Interviewer: The target is an exosome protein from Pyrobaculum: MSCPVSLLYARAYIHATEDPDRVIRALKNIVTSRFTVRSARGHYGNLINIIEAKLEDCEALEALKSILARLDDVEFLLMVSGVEGSRLYAKFDKQQAYRGILKISHGDDVIYLEVRMRSLVVKDARNFLSTLREALKR

The starting binder is a nanobody: QLQLVESGGGLVQAGGSMRLSCAASGTINNYVMGWHRQAPGKQRELVAKILLTVADYDDSVKGRFTISRDNTKNTVYLQMNSLKVEDTAVYYCAAGDVNDLDYQYWGQGTQVTVSS

Where do they meet?

Designer: Mainly along target strand residues V37 to S39 and L47 to N49, the helix bearing P20, D21, I24 and K28, and neighboring loops. Numbering is sequential along each chain, with no antibody scheme. All structures and outcomes here are a model's predictions, unverified by experiment. Each design is compared with the reference, the best so far.

Interviewer: What does T53G+V54T do in CDR2?

Designer: T53 touches target L47 and hydrogen-bonds to N49, while V54 lies against target I14, H15, A16 and N49. The pair is computed to be unfavorable. No reliable pose emerges, perhaps because both substitutions reduce nonpolar contact.

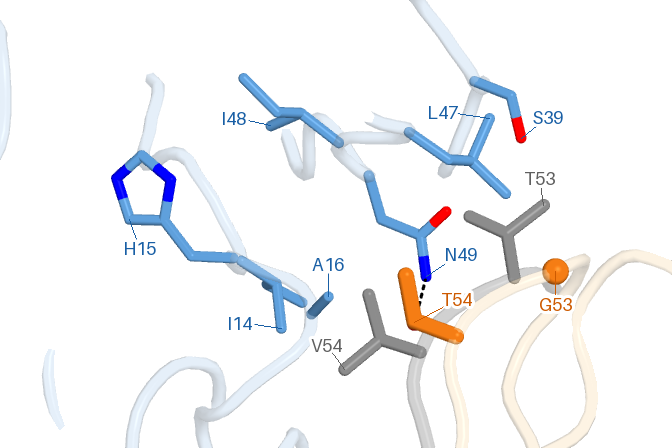
T53G+V54T near target I14, L47 and N49, with old side chains gray, new ones orange and target residues blue. In every panel, a dashed line is a polar contact in that particular model; the text goes by what most predictions agree on, which may be fewer bonds.

Interviewer: And L101N+Y103S in CDR3?

Designer: L101 grazes target R25 and K28, and Y103 grazes target D21. This design is computed to be favorable and becomes the reference. N101 hydrogen-bonds to target K28, while S103 makes no lasting contact. Binder V32 gains contact with target D21, and binder N30 loses its hydrogen bond to target V37's backbone. A polar partner may suit the lysine better, but neither substitution is tested alone.

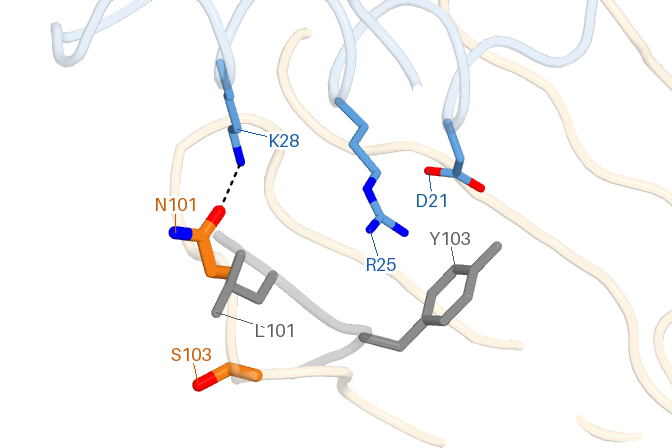
L101N+Y103S near target D21, R25 and K28.

Interviewer: What about N30F in CDR1?

Designer: N30 now only brushes target F35 and V37. Phenylalanine is computed to be strongly unfavorable, leaving no dependable pose. Those light contacts don't explain so large an effect, though the ring may lack room.

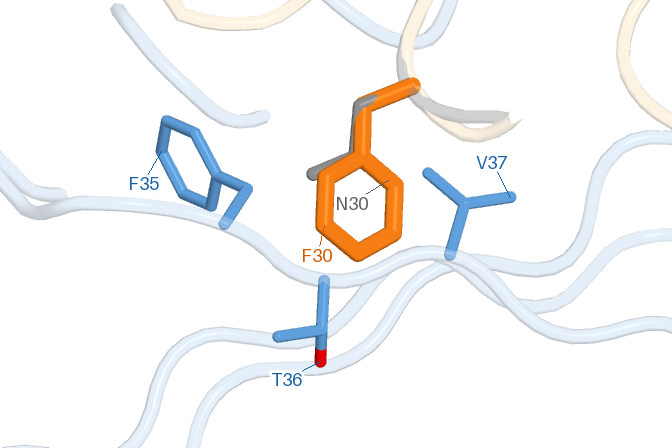
N30F beside target F35, T36 and V37.

Interviewer: How does T53F+N99V fare?

Designer: T53 engages target L47 and N49. N99, in CDR3, rests against target R34 and hydrogen-bonds to F35's backbone. The result is computed to be very unfavorable, with no convincing placement. Both side chains lose their hydrogen-bonding groups, which may contribute.

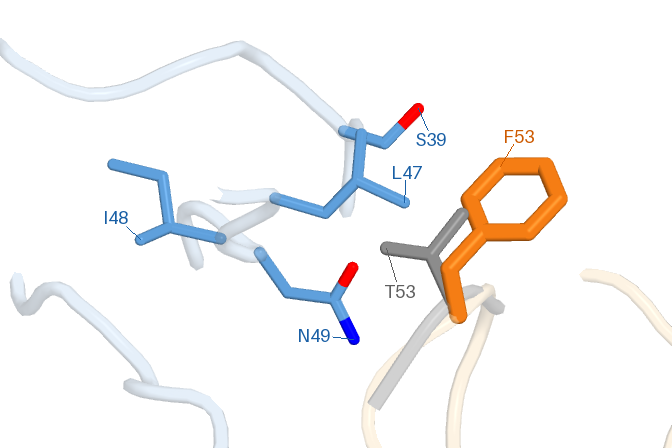
T53F, overlaid on the reference pose, near target S39, L47 and N49.

Interviewer: And L52Q+A55T in CDR2?

Designer: L52 covers target V37, R38 and N49, while A55 skims target A16. Together they are computed to be strongly unfavorable. The pose becomes uncertain, possibly because a polar amide suits the V37 surface poorly.

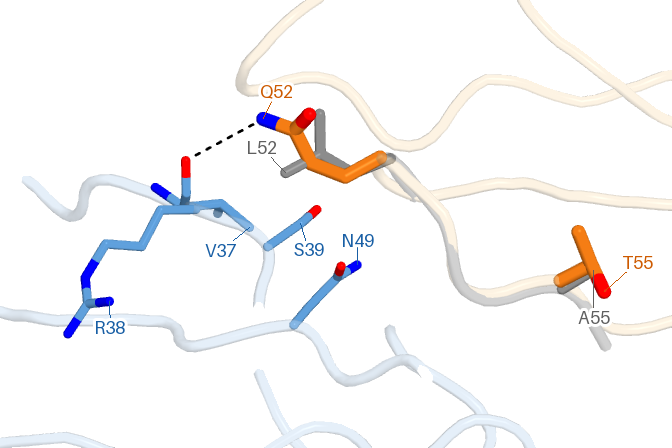
L52Q+A55T with target V37, R38, S39 and N49.

Interviewer: What happens with T53E+N99S?

Designer: T53 hydrogen-bonds to target N49, and N99 to target F35's backbone. The change is computed to be roughly neutral, so the reference stays. E53 still touches target L47 but loses the N49 bonds. S99 keeps the backbone bond and adds one to target R34, which also gains a salt bridge with binder D97. Gains and losses may cancel.

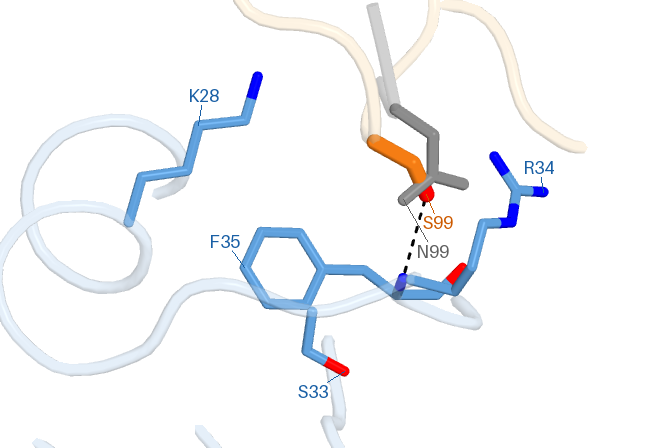
N99S near target K28, S33, R34 and F35.

Interviewer: What about L52E+V54Y?

Designer: L52 meets target V37, R38 and N49, and V54 sits against target I14 to A16, I48 and N49. This combination is computed to be highly unfavorable, and the model cannot settle on a pose. Charge against valine, or a bulky ring in a small space, could be responsible.

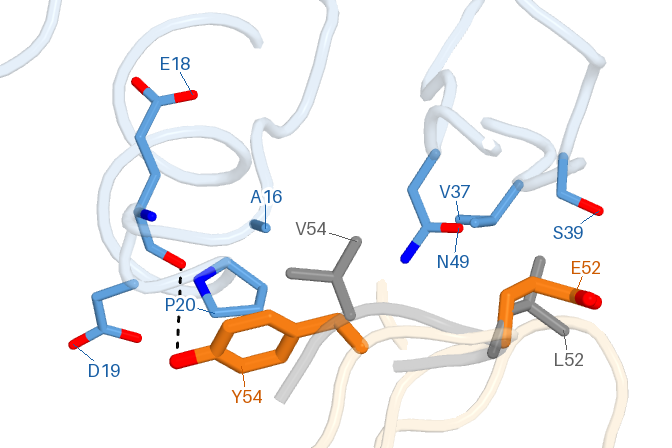
L52E+V54Y near target A16, P20, V37 and N49.

Interviewer: And K49Y+A55I?

Designer: Binder K49, in CDR2, forms salt bridges with target D19 and D21, while A55 grazes target A16. Replacing both is computed to be strongly unfavorable. No trustworthy pose remains, plausibly because the acidic patch loses its positive partner.

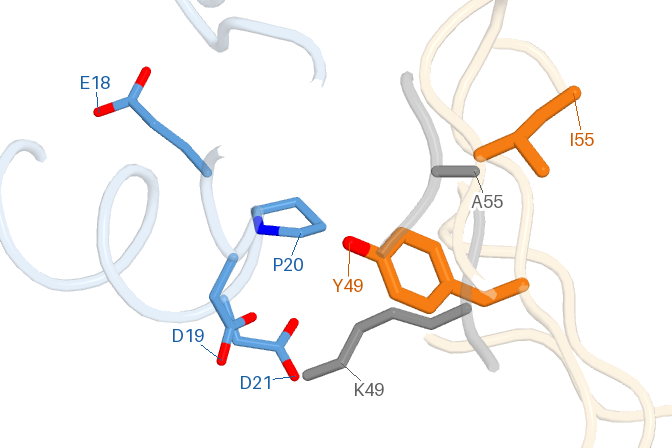
K49Y+A55I with target E18, D19, P20 and D21.

Interviewer: How about L52I+V98G?

Designer: L52 and CDR3's V98 both touch target V37. V98 also contacts target I24, and its backbone hydrogen-bonds to target K28. The design is computed to be very unfavorable, with its placement unresolved. Glycine removes packing and may loosen the loop, though isoleucine's shape could also matter.

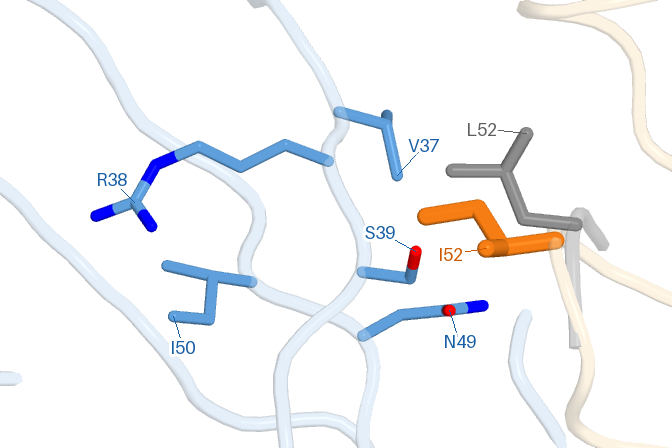
L52I, overlaid on the reference pose, near target V37, R38 and N49.

Interviewer: What does N99E do alone?

Designer: N99 lies against target R34 and bonds to F35's backbone. Despite the nearby arginine, glutamate is computed to be strongly unfavorable, and no reliable pose appears. Unlike asparagine and serine, its side chain cannot donate a hydrogen bond, which that backbone may require.

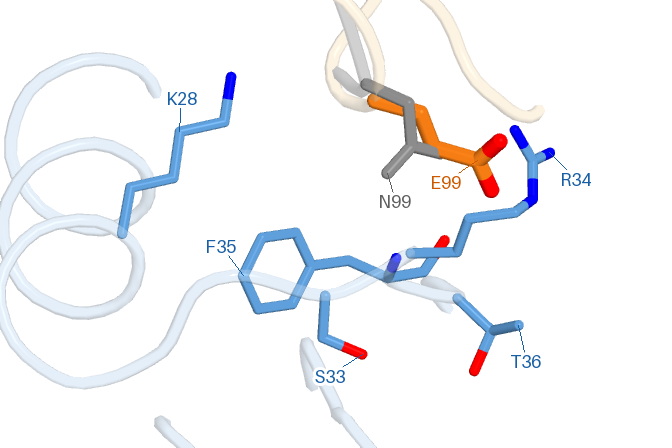
N99E, overlaid on the reference pose, near target K28, R34 and F35.

Interviewer: And T53W+V54M?

Designer: T53 touches target L47 and bonds to N49, and V54 reaches target I14 to A16, I48 and N49. These substitutions are computed to be unfavorable. W53 merely brushes target S39, while M54 keeps most of valine's contacts but not I14. Losing the N49 bonds without compensation may be the cost.

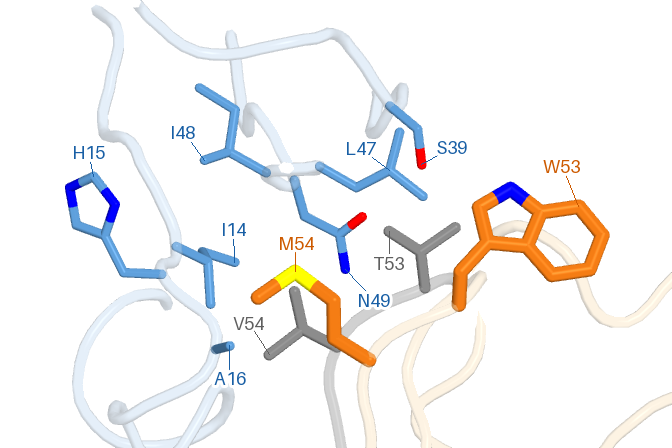
T53W+V54M near target I14, S39, L47 and N49.

Interviewer: What comes of L52V+A55D?

Designer: L52 contacts target V37, R38 and N49, and A55 skims target A16. The pair is computed to be favorable and is carried forward. V52 keeps those contacts and adds target S39, while D55 only grazes target A16 and E18. The backbones of binder V52 and V54 now bond to target N49 in place of binder L51, which gains contact with target I24. The smaller valine may let the loop seat better, although its effect isn't isolated.

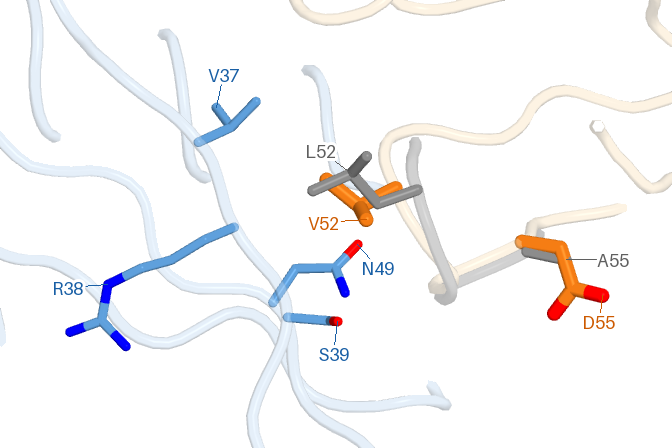
L52V+A55D with target V37, R38, S39 and N49.

Interviewer: What about N30M+V32Y in CDR1?

Designer: N30 lightly touches target F35 and V37, and V32 meets target D21. The outcome is computed to be unfavorable. M30 stays peripheral, while Y32 contacts target P20, D21 and I24 and hydrogen-bonds to D21. However, binder K49 trades both salt bridges for bonds to the backbone of target A16 and E18. Tyrosine may be displacing a more valuable interaction.

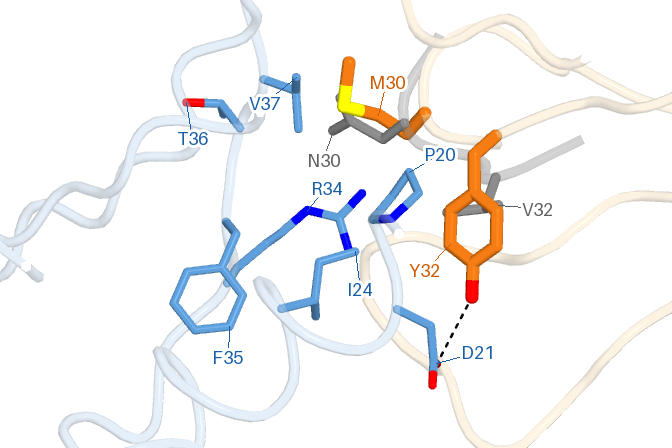
N30M+V32Y near target P20, D21, I24, F35 and V37.

Interviewer: And D56Y in CDR2?

Designer: D56 sits close to target D19, another negative charge. This substitution is computed to be favorable and joins the reference. Y56 lies against target E18, D19 and P20, probably replacing repulsion with useful packing.

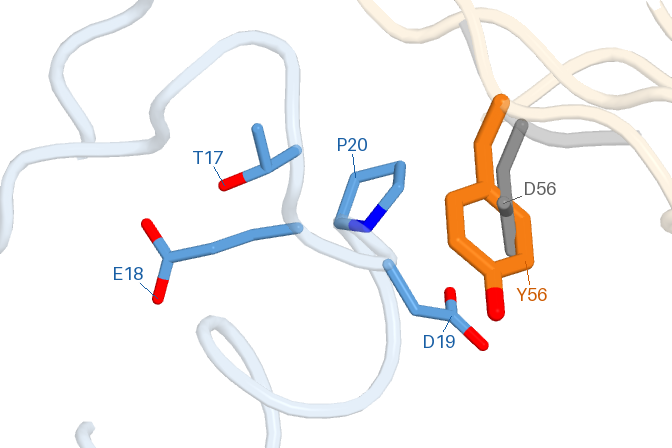
D56Y beside target E18, D19 and P20.

Interviewer: How does D97A+N99Y fare in CDR3?

Designer: D97 grazes target K28, and N99 engages target R34 and F35. The design is computed to be strongly unfavorable, without a credible pose. Tyrosine may not fit where asparagine bonds, and removing an acid near basic target residues could add to the cost.

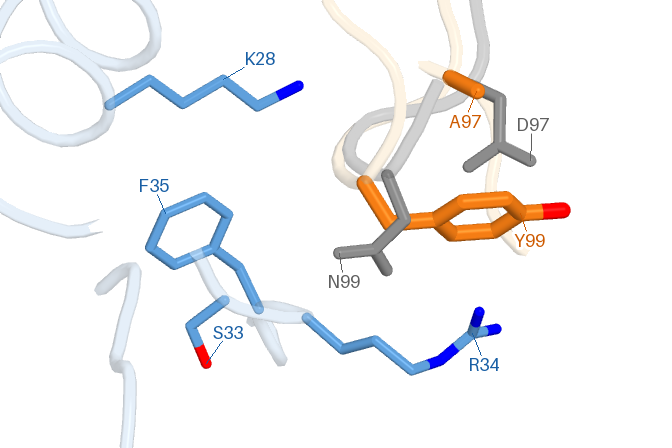
D97A+N99Y near target K28, R34 and F35.

Interviewer: Which design comes out best overall?

Designer: The one carrying L52V+A55D+D56Y+L101N+Y103S. It is computed to be far more favorable than the start, with moderate confidence in its predicted interface: QLQLVESGGGLVQAGGSMRLSCAASGTINNYVMGWHRQAPGKQRELVAKILVTVDYYDDSVKGRFTISRDNTKNTVYLQMNSLKVEDTAVYYCAAGDVNDNDSQYWGQGTQVTVSS

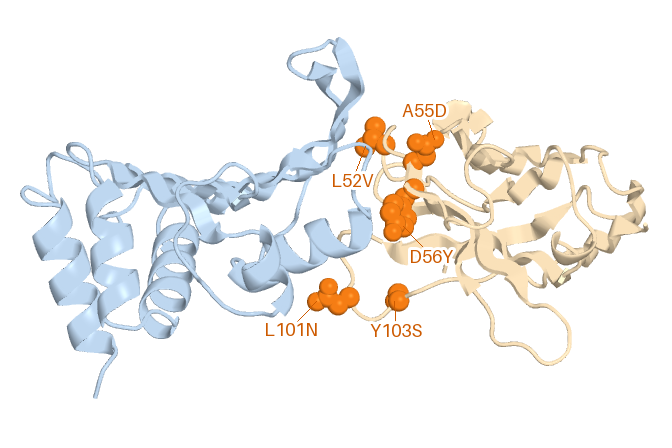
The final complex, with the target pale blue, the binder pale orange and side chains that differ from the start as orange spheres.

Interviewer: So what does this target want from a binder?

Designer: The predictions favor aliphatic side chains at binder 51, 52, 54 and 98, covering target I14, P20, I24 and V37, with CDR2's backbone and T53 hydrogen-bonding to target N49. At the target's acidic D19 and D21, they favor binder K49, with tyrosine rather than aspartate at 56. In CDR3, they prefer a small hydrogen-bond donor at 99 for target F35's backbone, and a polar residue at 101 for target K28.

They disfavor phenylalanine at binder 30 and glutamate at 99. Designs with aromatics at 32 or 53, polar residues at 52, or glycine at 98 also fare poorly, though that evidence comes from paired substitutions.